# Fitting a minibinder to a PIN domain surface

A surface that mixes hydrophobic and polar groups poses a chemical problem: a binder has to cover the greasy patches without leaving buried polar atoms short of partners. The target here, a PIN domain-containing protein from Bacteroidota, presents such a site. Tyr25, Ile28, Ile29 and Leu54 lie on its helices, alongside Lys55, Arg57, Asn58 and Thr59, with Asp31 and Asn64 in neighboring loops.

Target sequence: MVLSDTSIWIPYFNGEDSLDMKLKYQMIIEDKLCICPTILQEILQGTSTDIKYLKIRNTTDGLNRLECDAYKAAIGAAEIYRRLREKGVTIRKSNDCLIAWYALHFDIPLWYRDRDFDQISKYFPLRIFKDQNLAS

Starting minibinder, 85 residues: GKEIVLSVEIDDKEIFKEVKKLIREFNLEYNNKLPDSEAEIEVRLQKISDNHWKVNLSFEDPKDEKAKEMFLDLIKKVKEVLKKQ

Predicted complex (target, then binder):
Amino acid sequence: MVLSDTSIWIPYFNGEDSLDMKLKYQMIIEDKLCICPTILQEILQGTSTDIKYLKIRNTTDGLNRLECDAYKAAIGAAEIYRRLREKGVTIRKSNDCLIAWYALHFDIPLWYRDRDFDQISKYFPLRIFKDQNLAS
Amino acid sequence: GKEIVLSVEIDDKEIFKEVKKLIREFNLEYNNKLPDSEAEIEVRLQKISDNHWKVNLSFEDPKDEKAKEMFLDLIKKVKEVLKKQ
Repeated sequence: MVLSDTSIWIPYFNGEDSLDMKLKYQMIIEDKLCICPTILQEILQGTSTDIKYLKIRNTTDGLNRLECDAYKAAIGAAEIYRRLREKGVTIRKSNDCLIAWYALHFDIPLWYRDRDFDQISKYFPLRIFKDQNLAS
Repeated sequence: GKEIVLSVEIDDKEIFKEVKKLIREFNLEYNNKLPDSEAEIEVRLQKISDNHWKVNLSFEDPKDEKAKEMFLDLIKKVKEVLKKQ
């Protein structure tokens, strides 16, 4: 199971022709992708038409949903942000702390292109998804 | 209004997994084969409680016969799986 960040979803829905997007397609077929509420909101609110919104919402409705108490998630994300700030690291997007919390809480590798997660991984045991087969 | 609707409740976890798989495969195939379709297709999977789910599938488009054909194939496959319930 892999949690795919918004930074991997947006190029997929925009039709990027890359090995990453071919891998993502295959992982959807194989039921290997998770989604959390924060990621779902980010990808849906960025849609420009009702038809695109429906196509994306339909695709994400079939994924593995990470569900937990929203107040627990909010507290956990805030704690991540505060610990990073104490280390002199300011995460530009507060949602990235919440996404990282979901990956940490469920012990799932995170797939991302956003460098904020590189900073988080220096101070938290965030697992990073890397596909060795794409390198071959 | 909506042209084709299927609304069902599922009480079996293995049946739900099969239906979820059919829907996932449909979404991928539909988006890949008909990326420019303006058909209004809605897929909604809801967990109501432990071992109880609701599935809503709907189609609306008076003129996209290829999208309609793919959607009807999904409906047929889902109904076939539900017969096991």

The binder meets this site with its first helix, a loop and its second strand. Each variant carries mutations in the binder and is compared with the working design, the best so far. All structures and outcomes come from computer prediction, and none from laboratory measurement.

## R24L

With R24L, predicted affinity decreases. On the binder's first helix, Arg24 forms a salt bridge with target Asp31, lies against target Ile28 and hydrogen bonds to its backbone. Leucine can make neither polar interaction and only rests against target Gly62. Binder Lys20 gains a bond to the Gly62 backbone, apparently too little to compensate, and Arg24 stays.

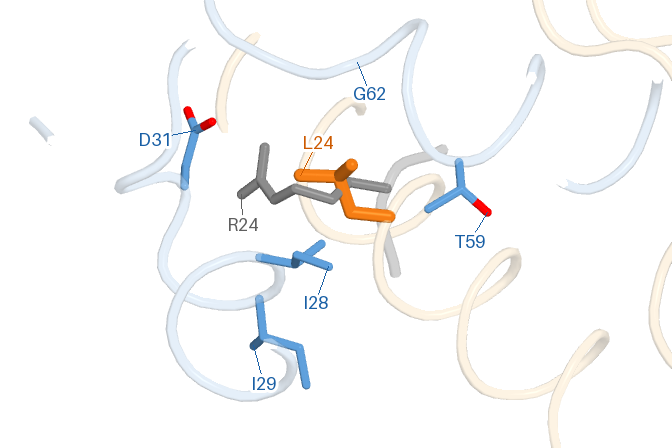
R24L near target Ile28, Asp31 and Gly62, with the old side chain in gray, the new one in orange and target residues in blue. Only one of the repeated predictions is pictured each time, with dashes for its possible hydrogen bonds; the discussion ignores those that don't recur across predictions.

## L34E + E40M + I41R + L45F

L34E + E40M + I41R + L45F is predicted to be severely damaging. Beforehand, the binder's loop residue Glu40 touches target Leu54 and Leu34 grazes target Lys55, while strand residues Ile41 and Leu45 make backbone hydrogen bonds to target Asn58 and Asp61. The variant cannot be placed reliably on the target, so there are no new contacts to reveal which mutation is responsible. All are discarded.

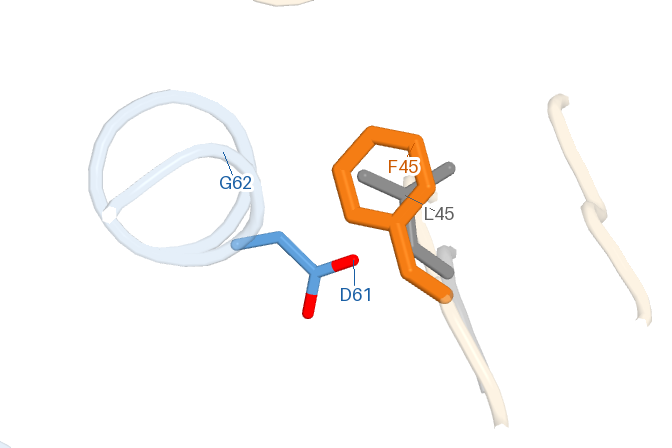
L45F beside target Asp61 and Gly62, with the variant overlaid on the earlier design's pose.

## N31T + E42R

N31T + E42R is predicted to be tolerated, with no real gain. Thr31 on the binder helix loses the hydrogen bond from Asn31 to target Thr59. On the strand, Arg42 gives up Glu42's salt bridge with target Arg57 and leans against target Leu54. Neither polar link seems indispensable, though new contacts, such as binder Glu38 with target Ile51, may offset the losses. The working design is unchanged.

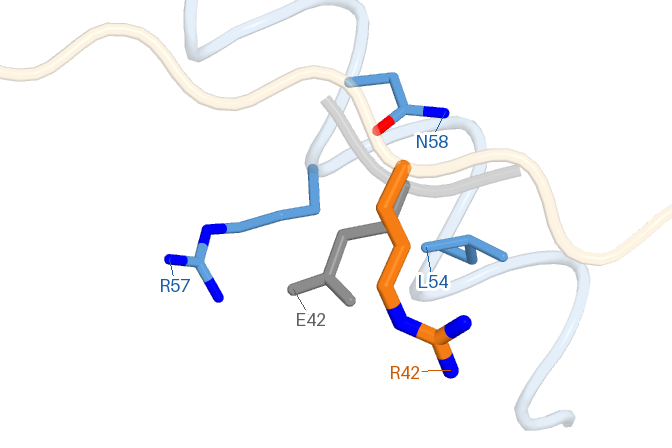
E42R among target Leu54, Arg57 and Asn58.

## R24L + N27T + L28F + L34M

By the model, R24L + N27T + L28F + L34M is far less likely to bind. Binder Leu24 again lacks the salt bridge to target Asp31, and Thr27 loses Asn27's hydrogen bond to the target Asn58 backbone. The bulkier Phe28 trades target Ile28 and Ile29 for Tyr12, still touching Tyr25. Binder Met34 gains a backbone bond to target Lys55 as Ser37 loses its own. R24L is unfavorable alone and probably contributes; the set is dropped.

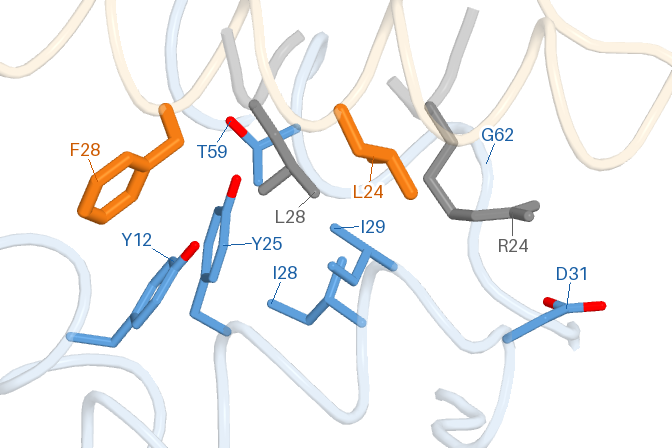
R24L and L28F with target Tyr12, Tyr25, Ile28, Ile29 and Asp31.

## E25I

E25I outperforms the working design in silico. Neither glutamate nor isoleucine at this position on the binder helix touches the target consistently, and the only addition is between binder Arg24 and target Gly62. Removing a charge near a hydrophobic patch might help, but the contacts do not really explain the gain. Ile25 is carried forward.

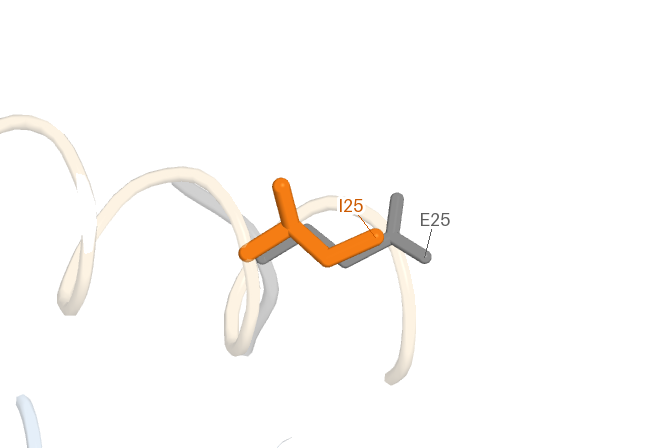
E25I, with no target residue close enough to be drawn.

## K20R + L28A

K20R + L28A is predicted to be advantageous. In the working design, binder Lys20 pairs with target Asp31, touches Gly62 and hydrogen bonds to Asn64. Arg20 keeps the first two interactions and bonds to the Gly62 backbone instead of Asn64, a role suited to its broad guanidinium group.

Binder Ala28 retains Leu28's contacts with target Tyr25 and Ile29 but no longer reaches Ile28. Meanwhile, binder Ile25 meets target Ile29 and binder Asn32 meets target Tyr25, suggesting that a smaller side chain lets the helix settle closer. The two mutations cannot be credited separately, and both join the working design.

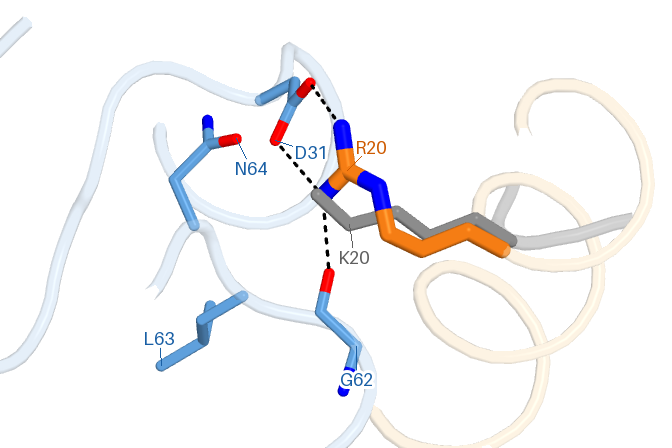
K20R with target Asp31, Gly62, Leu63 and Asn64.

## A28L + N31Y

A28L + N31Y is computed to be strongly unfavorable. Binder Leu28 recovers target Ile28, but the neighboring contacts of Ile25 and Asn32 disappear. Binder Tyr31 abandons the hydrogen bond to target Thr59, reaching instead to Phe13, Lys52 and Lys55. The extra bulk may hold the helix away from its earlier seat despite these new contacts. Neither mutation is kept.

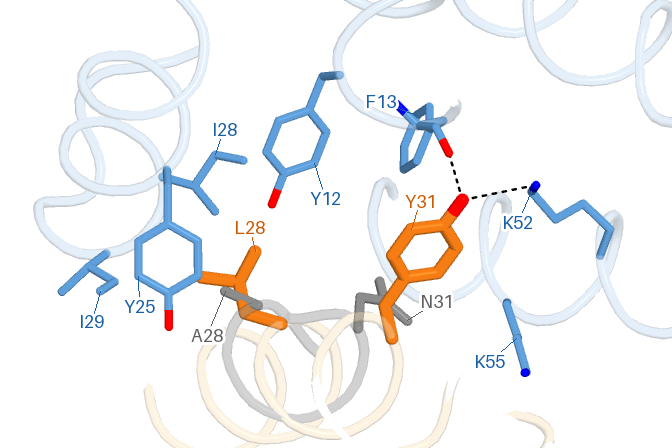
A28L and N31Y with target Phe13, Tyr25, Ile28, Ile29, Lys52 and Lys55.

## N31Y + I41V + V43F + R44N

N31Y + I41V + V43F + R44N underperforms in silico. Binder Tyr31 again leaves target Thr59, this time for Phe13, Lys55 and Ile56. On the strand, Val41 preserves its backbone bond to target Asn58, whereas Phe43 loses the one Val43 made. Asn44 removes a positive charge close to target Arg57, but any benefit is evidently outweighed. Binder Arg20 and Arg24 also lose target Gly62, hinting that the larger rings disturb the fit. The variant is set aside.

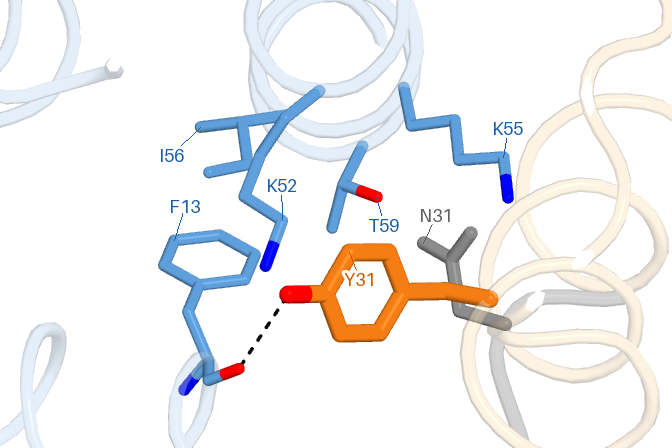
N31Y among target Phe13, Lys55, Ile56 and Thr59.

## R24K + A28L + D36Q + E38V

Predicted affinity decreases sharply with R24K + A28L + D36Q + E38V. Binder Lys24 keeps the salt bridge to target Asp31 and the bond to the Ile28 backbone, but misses the Ile29 backbone that arginine now also reaches. Binder Leu28 extends to target Ile28 and Thr59. In the loop, Gln36 loses a faint contact with target Lys55, and Val38 moves from target Ile51 to Leu54. The binder shifts as a whole, possibly to accommodate the leucine, although no single cause is isolated. The working design stands.

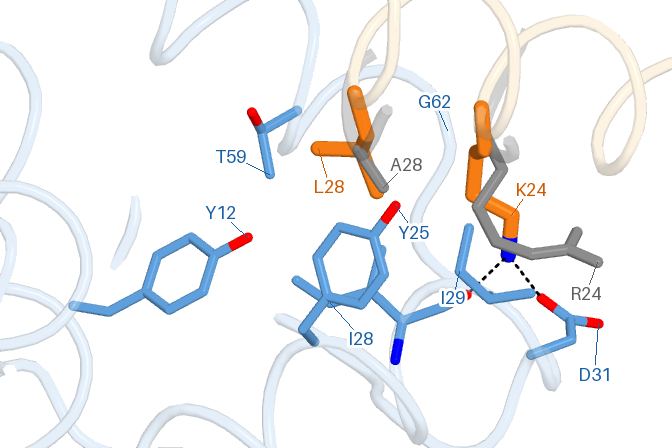
R24K and A28L with target Tyr25, Ile28, Ile29, Asp31 and Thr59.

## E3P + L22I + Y30L + V43T

E3P + L22I + Y30L + V43T is more likely to bind, by the model. Binder positions 3 and 22 have no lasting target contact before or after, and Leu30 loses Tyr30's slight brush with target Lys55. Thr43, branched like valine and so suited to a strand, keeps the backbone bond to target Asn58 but no longer rests against that residue. No contact is gained, so the benefit may lie within the binder's own fold. All four mutations are adopted.

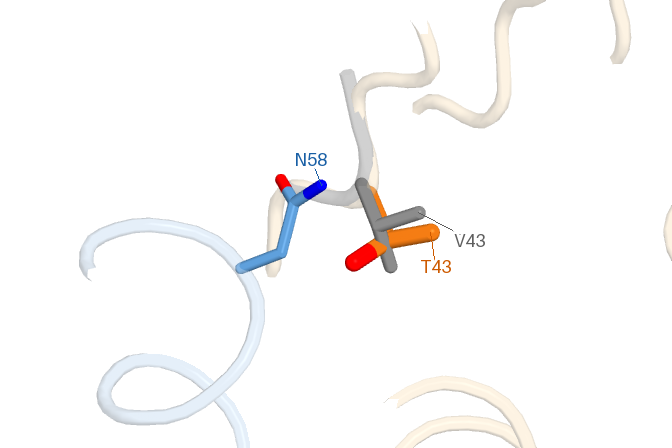
V43T beside target Asn58.

## L30H + N32Y + D36N + K66E

L30H + N32Y + D36N + K66E leaves predicted affinity about level. Binder positions 30 and 66, on the first and second helices, stay clear of the target. Tyr32 touches target Tyr25 as Asn32 does, and Asn36 skims target Lys55 like the aspartate it replaces. The interface is essentially the same, and nothing is carried forward.

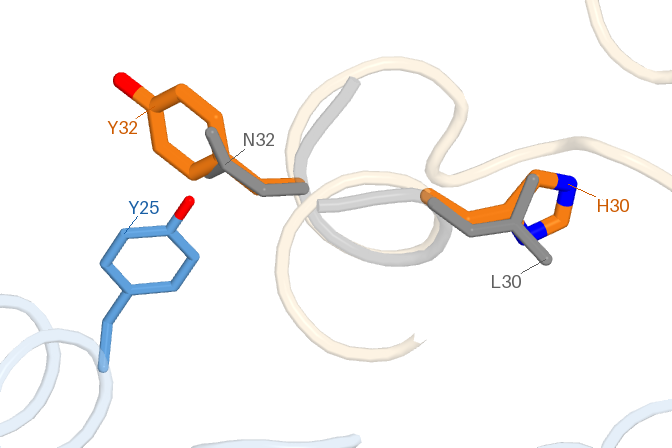
N32Y and L30H, shown with target Tyr25.

## I41L + E42L

I41L + E42L is computed to be neutral. Binder position 41 bonds to target Asn58 through its backbone, which leucine offers just as isoleucine does. Binder Glu42 now lies against target Leu54, and Leu42 only grazes Leu54 and Asn58, so its hydrophobicity probably finds little use. The working design keeps Ile41 and Glu42.

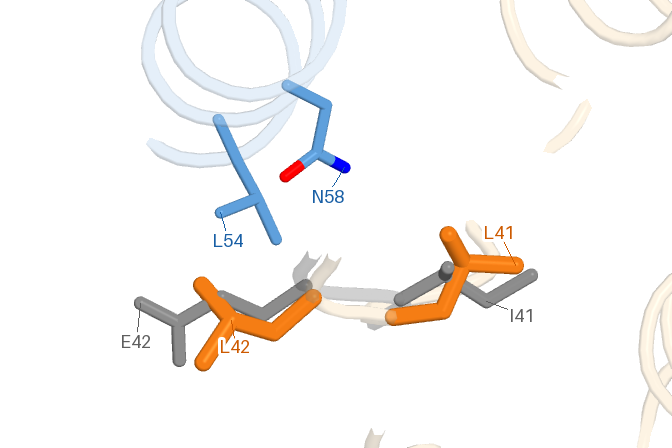
I41L and E42L with target Leu54 and Asn58.

## N32Y

On its own, N32Y makes little difference in silico. Both side chains on the binder helix lean against target Tyr25, and the ring finds no further partner. An aromatic pairing appears to add nothing here, so Asn32 remains.

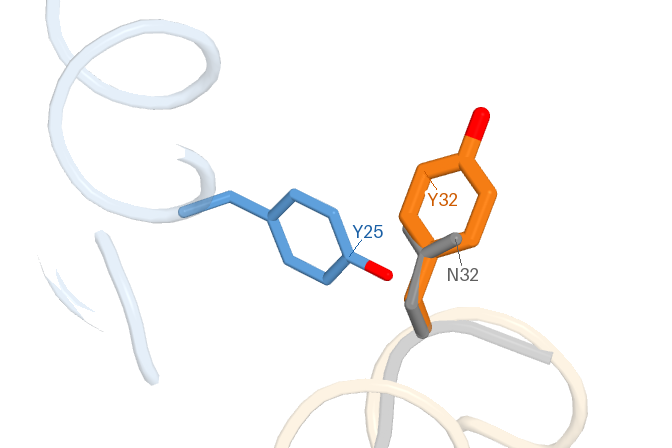
N32Y next to target Tyr25.

## D36E + E40H + E42D + L45H

D36E + E40H + E42D + L45H is predicted to be tolerated. Binder Glu36 still only brushes target Lys55, while His40 sits more fully against target Ile51 and Leu54 than Glu40 does. Asp42 and His45 maintain contact with target Leu54 and Asp61, respectively. Elsewhere, binder Asn27 loses its bond to the target Asn58 backbone, and Asn31 switches from target Thr59 to Tyr12. These exchanges seem to cancel, and the variant is not adopted.

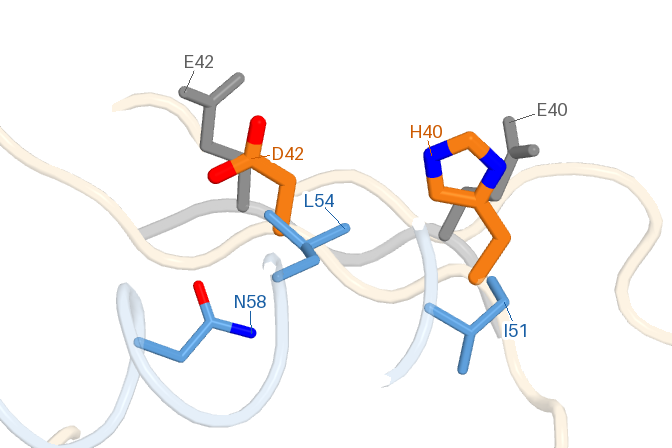
E40H and E42D with target Ile51, Leu54 and Asn58.

## E38A

Predicted affinity holds steady with E38A. Glutamate and alanine in the binder loop both make only glancing contact with target Ile51, so the carboxylate probably contributes little. Glu38 stays.

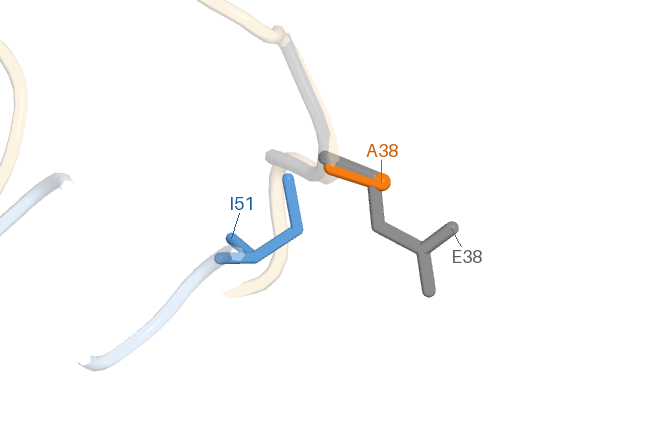
E38A near target Ile51.

## N32R

By the model, N32R is about as likely to bind as the working design. Binder Arg32 keeps the contact with target Tyr25 and adds a hydrogen bond to it, as does binder Glu29. Such bonds may merely replace ones to water, which would explain the lack of gain. The mutation is not kept.

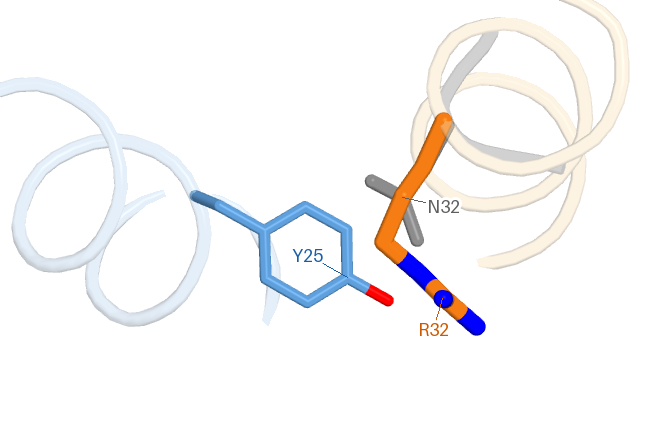
N32R beside target Tyr25.

## The resulting design

The best design overall carries E3P + K20R + L22I + E25I + L28A + Y30L + V43T. It far outperforms the starting design in silico, and its interface is predicted with confidence.

Final sequence: GKPIVLSVEIDDKEIFKEVRKIIRIFNAELNNKLPDSEAEIETRLQKISDNHWKVNLSFEDPKDEKAKEMFLDLIKKVKEVLKKQ

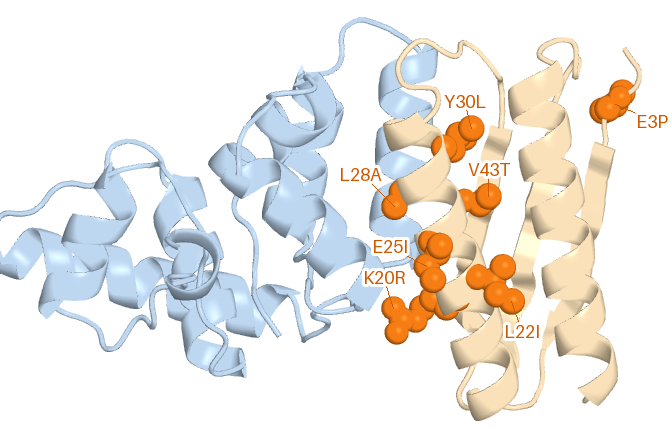
The whole final complex, with the target in pale blue, the binder in pale orange and side chains that differ from the start as orange spheres.

## What this target wants from a binder

The predictions favor arginines at binder positions 20 and 24. Both pair with target Asp31; Arg20 also bonds to target Asn64 and the Gly62 backbone, and Arg24 to the backbones of target Ile28 and Ile29. The evidence is clearest at 24, where leucine alone lowers predicted affinity.

Over target Tyr25 and Ile29, the favored helix has a hydrophobic Ile25 and a small Ala28, followed by a compact polar residue at 31. Binder Asn27 and Asn31 supply hydrogen bonds to target Asn58 and Thr59. The loop and strand hold on largely through backbone bonds, from binder Pro35 and Ser37 to target Lys55 and from Ile41 and Thr43 to target Asn58. Binder positions 32, 36, 38 and 42 accept varied side chains without predicted gain.

The predictions argue against losing the arginine at 24 and, more tentatively, against leucine or phenylalanine at 28, tyrosine at 31 and phenylalanine at 43. Every variant introducing one of these bulkier residues underperforms in silico, though always in company with other mutations.